Nanobody mutations against ribonuclease VapC

The nanobody covers a mostly helical surface of ribonuclease VapC from a Vulcanimicrobiota bacterium, where acidic side chains lie among nonpolar ones and a few arginines. All structures and binding effects described here come from computation, not measurement.

Target sequence, possibly one domain of the protein: MIALDTNVIIDIEEGSPDSAERAMRAIERVGERAGIVICGIVYAELYARPQHDANHLDDALRTARIAVDLQLTAEIWREAGHAYAAYARRRRAAGGDSPRRILADFVIGAHARAVGSLVTRDAAFYRRAFPELRVIAVDELDEAPDRA

Starting nanobody: QVQLQESGGGLVQAGGSLRLSCAASGNIDKIFFMGWYRQAPGKERELVASINYGGSANYADSVKGRFTISRDNAKNTVYLQMNSLKPEDTAVYYCAALVLQASPVNPGRRRANLYWGQGTQVTVSS

Backbone model:
Amino acid sequence: MIALDTNVIIDIEEGSPDSAERAMRAIERVGERAGIVICGIVYAELYARPQHDANHLDDALRTARIAVDLQLTAEIWREAGHAYAAYARRRRAAGGDSPRRILADFVIGAHARAVGSLVTRDAAFYRRAFPELRVIAVDELDEAPDRA
Amino acid sequence: QVQLQESGGGLVQAGGSLRLSCAASGNIDKIFFMGWYRQAPGKERELVASINYGGSANYADSVKGRFTISRDNAKNTVYLQMNSLKPEDTAVYYCAALVLQASPVNPGRRRANLYWGQGTQVTVSS
Repeated sequence: MIALDTNVIIDIEEGSPDSAERAMRAIERVGERAGIVICGIVYAELYARPQHDANHLDDALRTARIAVDLQLTAEIWREAGHAYAAYARRRRAAGGDSPRRILADFVIGAHARAVGSLVTRDAAFYRRAFPELRVIAVDELDEAPDRA
Repeated sequence: QVQLQESGGGLVQAGGSLRLSCAASGNIDKIFFMGWYRQAPGKERELVASINYGGSANYADSVKGRFTISRDNAKNTVYLQMNSLKPEDTAVYYCAALVLQASPVNPGRRRANLYWGQGTQVTVSS
């Protein structure tokens, strides 16, 4: 299974034409190799957007073959908490200049570690926060040419 | 505005075949996924088959080996070849398309929306 970050789906909805197409192609290529999943945090973040209703979003996800995984084990919750605490310590030690991250991002990363890998536009953050996570940047999937 | 028009439904005897077509028109940059859903009376709409831009298809277990989805990207058209039809296949069949288009609010941006056809009746008699 390969998890998607919220920002990949947001690029499809609000990105530049180039960013939207790149994100859609990433989803297509990933879906040919493995099942695609989003965790409950990503799902909730998508529903929080003012343009969505429940049936439209669910049908779009189903049509694109994106499963929703609402299962979060205690191990995922604990790993998210530990990664968040480590981040908070690093941010304080660096003077607090970087954009503040919220716990939700660490739940996304911990879930992605449990299922296999994460596709995101924010690869630098997830690689630092979860050094053992296999992180796939959207543009890395677009490096190989599509078949004609 | 995107419009999906289904055709090819009708009445057929069990064991027979039908071919559904769905043509998409309007403000379309690219169609990411196309699919067929069906809804029998008193049941929820279910995904029957879907196909991505590159032609990779997936099927509901109930139709594997009997139905074939295909698409023509130049015509923005998806097809469903339905063979060995059973009375259980009786439903209204809906075309769906996940369409990348220019945003009506922010024209320099793209957005993806799911669009639906109005449905075509398939009735399989025993």

Numbering runs sequentially along each chain and follows no antibody scheme. Every mutation is in the binder, and each variant is built on and compared with the current lead, initially the starting nanobody.

F32V/F33W changes two CDR1 residues: Phe32, which rests on target Met24, Ile27 and Glu28, and Phe33, which lies against target Thr63, Ala64 and Arg65. If tested, this variant should come out far behind the current lead. It yields no reliable pose. Valine may underfill one site or tryptophan crowd the other.

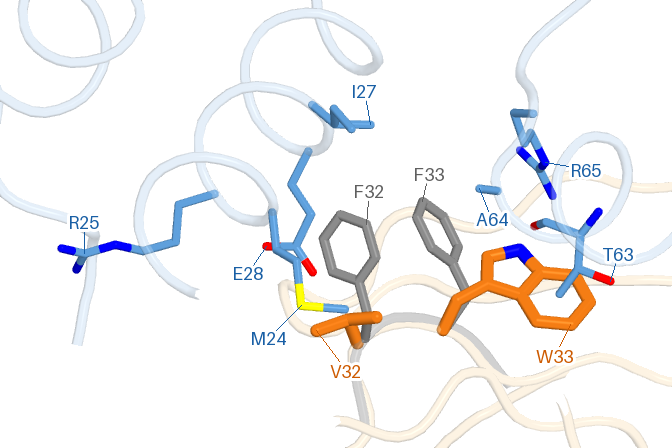
F32V/F33W laid onto the earlier pose near target Met24, Ile27, Glu28 and Thr63 to Arg65, with old side chains gray, new ones orange and target residues blue. Here and below, any dashes link polar atoms that lie close in one sampled model; the description keeps to bonds found in a majority of the models.

F33R/S50M replaces the same Phe33 along with CDR2 Ser50, which grazes target Thr63 and Arg65. Its predicted binding is judged far worse, and its placement is uncertain. An arginine beside target Arg65 could be repelled, though the bulkier methionine may also matter.

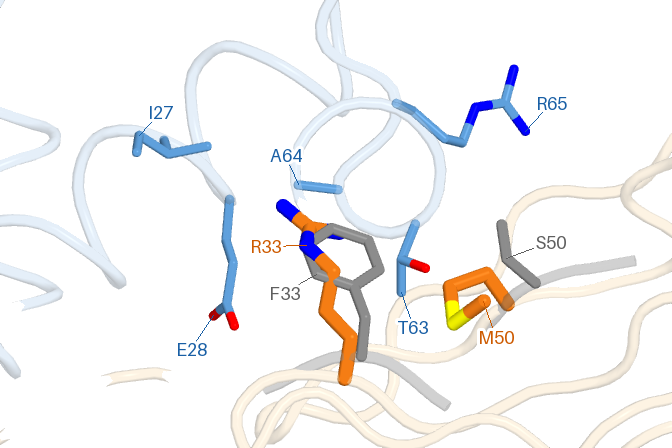
F33R/S50M with target Thr63, Ala64 and Arg65.

R110Y/R111K alters CDR3, where Arg110 makes a backbone hydrogen bond with target Gly15 and leans on Pro17, and Arg111 brushes target Ile12 and Glu13. Modelling suggests much poorer binding. With no dependable pose, contacts cannot explain the result.

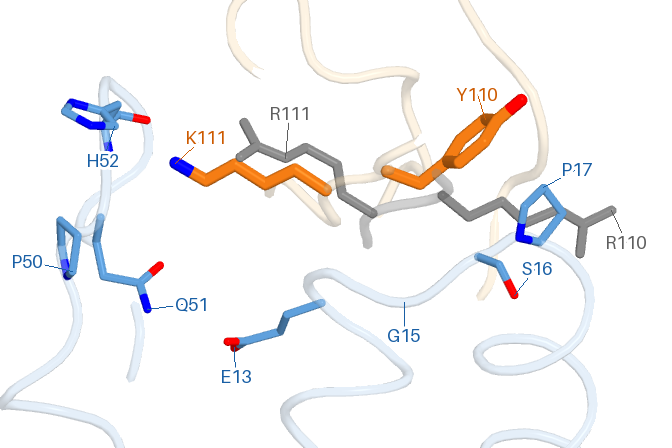
R110Y/R111K with target Glu13, Gly15, Ser16 and Pro17.

K30W/F33W replaces CDR1 Lys30, which forms a salt bridge with target Glu21, and Phe33 on target Thr63 to Arg65. This variant is expected to fall far behind the current lead, and it has no settled pose. Tryptophan cannot keep the salt bridge, but F33W is also in a second heavy loss, so either mutation could be responsible.

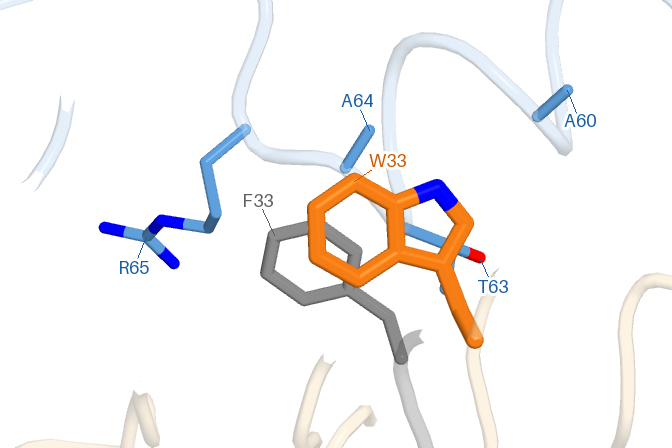
F33W with target Ala60, Thr63, Ala64 and Arg65.

L98Y/L114K changes two CDR3 leucines: Leu98 barely reaches target Ala60 and Ala64, while Leu114 sits on target Asp59 and Thr63. Computed binding is far worse, with no trustworthy placement. A bulky ring and a new charge may fit poorly against this helix, even with an aspartate nearby.

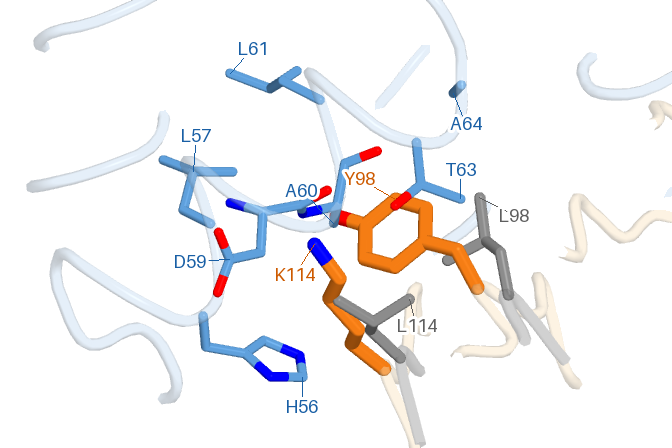
L98Y/L114K laid onto the earlier pose beside target Asp59, Ala60, Thr63 and Ala64.

F32W enlarges the ring that lies on target Met24, Ile27 and Glu28. Modelling suggests better binding, and this variant becomes the current lead. Trp32 keeps target Met24 and Ile27, reaches Ile12 and hydrogen bonds to Glu28, while binder Leu98 settles onto target Ala60, Thr63 and Ala64. An indole probably suits this site because it offers both a broad nonpolar face and an NH for the acid at its edge.

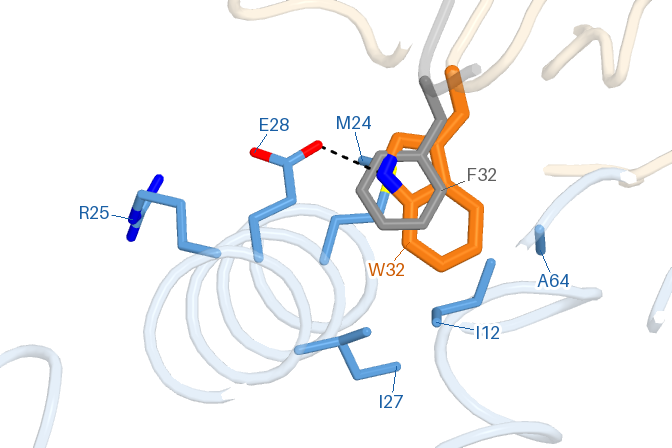
F32W with target Ile12, Met24, Ile27 and Glu28.

F33M puts a flexible chain in place of the ring on target Thr63, Ala64 and Arg65. It should come out about level with the current lead, and it is not carried forward. Met33 touches the same three residues, with small gains and losses elsewhere, so nonpolar packing seems sufficient here without an aromatic ring.

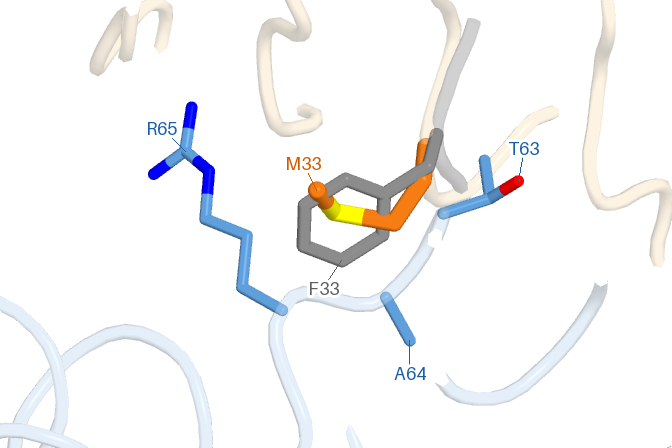
F33M with target Thr63, Ala64 and Arg65.

R109S/R111H replaces Arg109, which hydrogen bonds to the backbone of target Glu14, and Arg111, which skims target Glu13 and Glu14. Predicted binding is judged worse. Ser109 touches target Glu14 without that bond, and His111 makes little contact. Removing two positive charges beside these glutamates is a plausible cost.

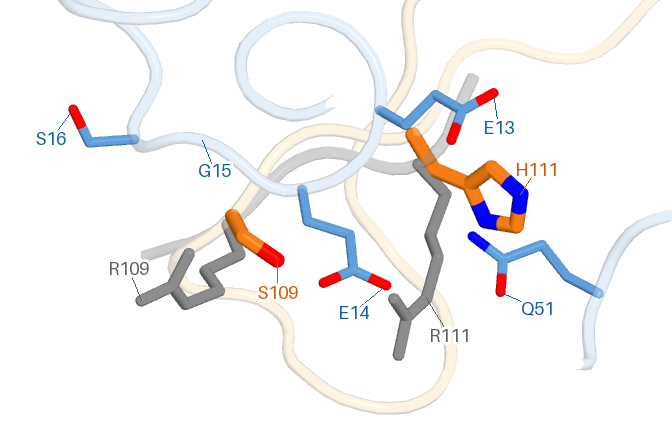
R109S/R111H with target Glu13, Glu14 and Gly15.

W32I/N113K replaces Trp32, with its packing on target Ile12, Met24 and Ile27 and its bond to Glu28, and Asn113, which just reaches target His56. The calculation suggests much poorer binding and gives no reliable pose. Losing the indole is the likelier cause, although Lys113 may contribute.

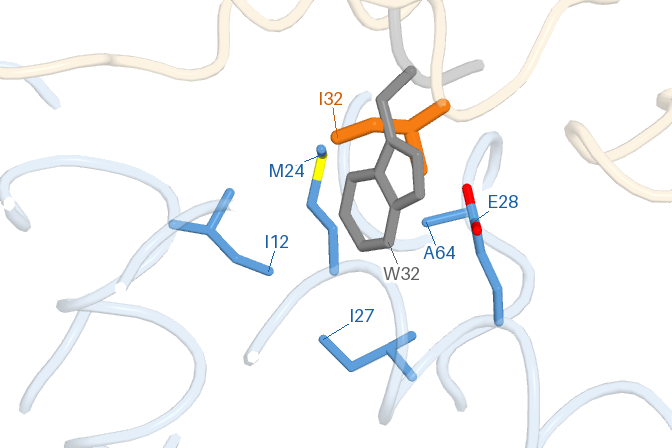
W32I with target Ile12, Met24, Ile27 and Glu28.

W32I/R111K pairs that same replacement of Trp32 with a change to Arg111, at the edge of target Glu13 and Glu14. It should land far behind the current lead. Ile32 retains only target Met24, and binder Leu98 leaves target Ala60 and Thr63. Lys111 gains hydrogen bonds to target His52 and the Glu13 backbone, but these apparently cannot offset an underfilled site at binder position 32.

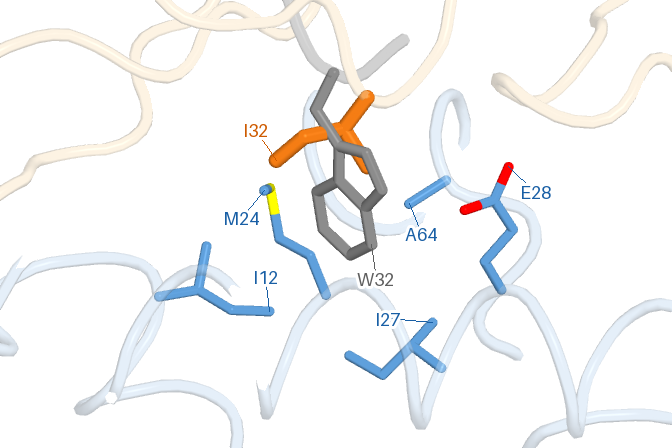
W32I with target Ile12, Met24, Ile27, Glu28 and Ala64.

S56Q/R109Y changes CDR2 Ser56, which has a backbone hydrogen bond with target Arg65, and Arg109, bonded to the target Glu14 backbone. Computed binding is worse. Gln56 turns to target Glu32 and the Gly31 backbone, while Tyr109 only grazes target Glu14 to Ser16. Both original bonds are lost, and either loss could matter.

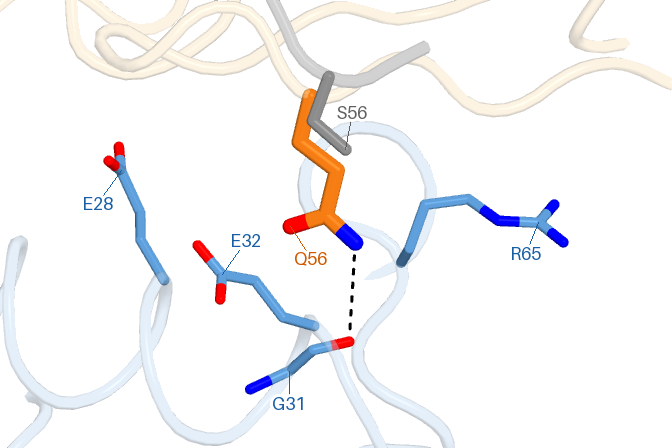
S56Q with target Glu28, Gly31, Glu32 and Arg65.

G108S/R111I changes two lightly engaged residues, Gly108 near target Ser16 and Pro17, and Arg111 near target Glu13 and Glu14. Modelling suggests poorer binding. Ile111 gains a backbone bond with target Glu13 and Ser108 adds little, but binder Leu98 loses its packing on target Ala60, Thr63 and Ala64. Losing a flexible glycine or a positive charge may shift how CDR3 sits.

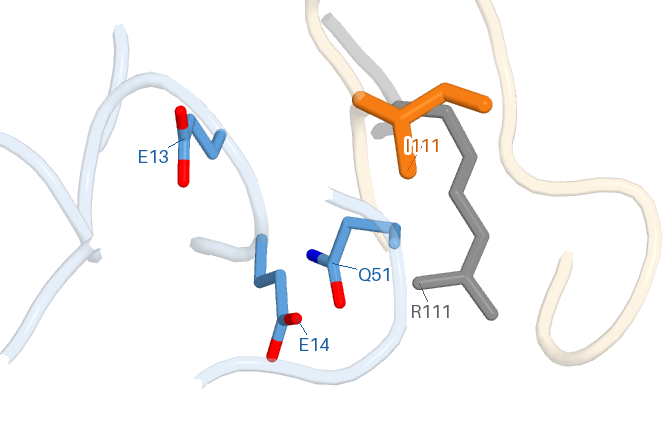
R111I with target Glu13, Glu14 and Gln51.

W32N puts a small polar residue where the indole covers target Ile12, Met24 and Ile27 and bonds to Glu28. It is expected to trail the current lead by a wide margin. Asn32 touches only target Met24, and binder Leu98 again leaves target Ala60 and Thr63. This single mutation isolates the position: hydrogen bonding capacity without a large nonpolar face appears insufficient.

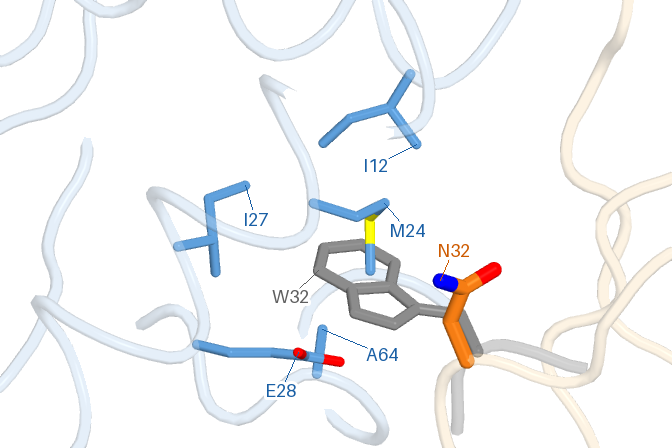
W32N with target Ile12, Met24, Ile27 and Glu28.

S56A/R110K changes Ser56, bonded through its backbone to target Arg65, and Arg110, which engages target Gly15 and Pro17. Predicted binding is judged worse. Lys110 preserves both contacts, whereas Ala56 loses its bond and binder Phe33 slips off target Arg65. That points toward position 56, without isolating it.

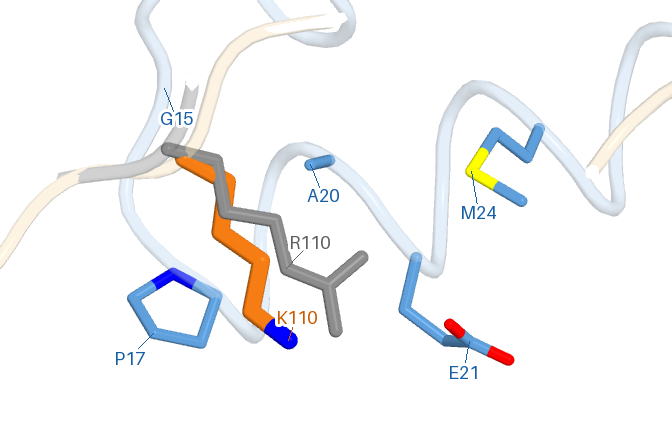
R110K with target Gly15, Pro17 and Ala20.

N52S/A112L changes CDR2 Asn52, in faint contact with target Glu28 and Arg65, and CDR3 Ala112, which lies on target Glu13 and shares a backbone bond with it. Modelling suggests better binding, and both mutations join the current lead. Ser52 hydrogen bonds to target Glu28, as do the backbones of binder Tyr53 and Gly54, while Leu112 spans target Ile12 and Glu13. A closer CDR2 fit, added nonpolar contact or both may outweigh some lost packing by binder Leu98.

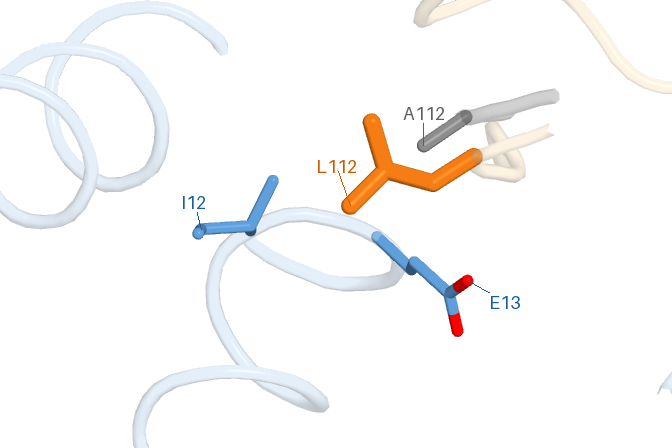
A112L with target Ile12 and Glu13.

F33E/L112N replaces Phe33 on target Thr63 to Arg65 and Leu112 on target Ile12 and Glu13. If tested, it should finish far behind the current lead. No convincing pose emerges. Both mutations put polar groups where nonpolar side chains had packed, which probably costs more than any attraction to target Arg65 returns.

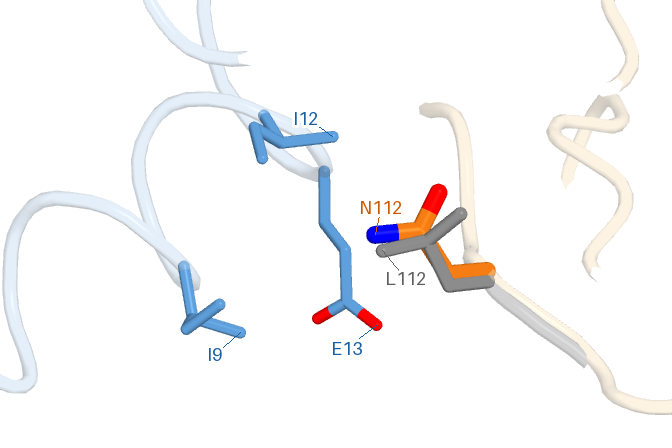
F33E/L112N, shown at L112N and laid onto the earlier pose, with target Ile9, Ile12 and Glu13.

Y53R/G54A changes two CDR2 residues whose backbones hydrogen bond to target Glu28. Computed binding is better, and both mutations are kept. Arg53 forms salt bridges with target Glu21 and Glu28, despite the like charge of target Arg25 nearby. Ala54 has no steady contact and binder Ser52 lets go of target Glu28, while binder Leu98 regains target Ala60. The salt bridges are the likely benefit, though an effect of alanine on loop shape cannot be excluded.

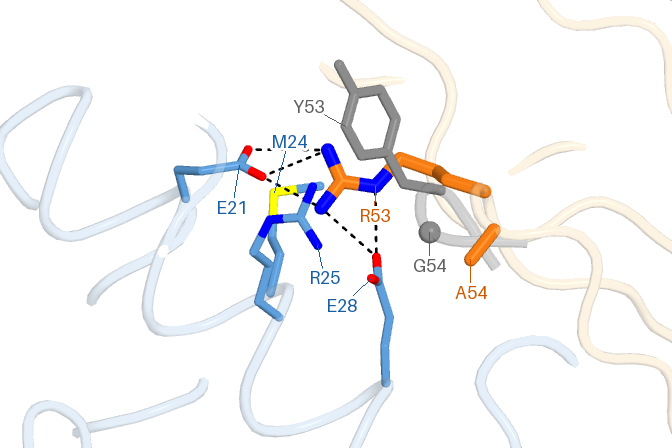
Y53R/G54A with target Glu21, Met24, Arg25 and Glu28.

The best design overall carries F32W/N52S/Y53R/G54A/A112L. It has a confidently modelled interface and is predicted to bind far better than the starting nanobody.

Final nanobody: QVQLQESGGGLVQAGGSLRLSCAASGNIDKIWFMGWYRQAPGKERELVASISRAGSANYADSVKGRFTISRDNAKNTVYLQMNSLKPEDTAVYYCAALVLQASPVNPGRRRLNLYWGQGTQVTVSS

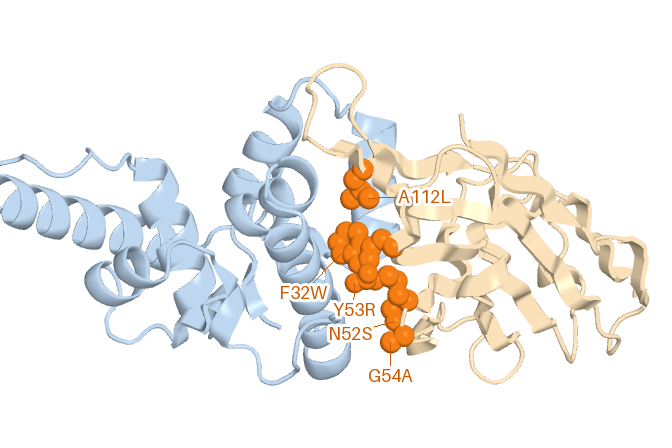
The final complex, with the target pale blue, the binder pale orange and side chains that differ from the start as orange spheres.

The predictions most clearly favor a large aromatic residue at binder position 32, with tryptophan covering target Ile12, Met24 and Ile27 and bonding to Glu28. Beside it, position 33 takes phenylalanine or methionine against target Thr63 to Arg65. Leucines at binder positions 98, 112 and 114 supply further packing, and framework Tyr37, Leu47 and Trp116 meet the target helix from Asp59 to Thr63.

Around this core, the favored design offers positive charge to the target's acids: binder Lys30 to Glu21, Arg53 to Glu21 and Glu28, and Arg109 to Glu14. It also keeps binder Ser50 and Ser56 bonded to target Arg65, and the CDR3 backbone paired with target Glu13. The predictions argue most firmly against smaller side chains at binder position 32. On evidence from paired mutations only, they also discourage tryptophan or charge at 33, polar residues at 112 and 114, and replacing Ser56 or the CDR3 arginines at 109 to 111.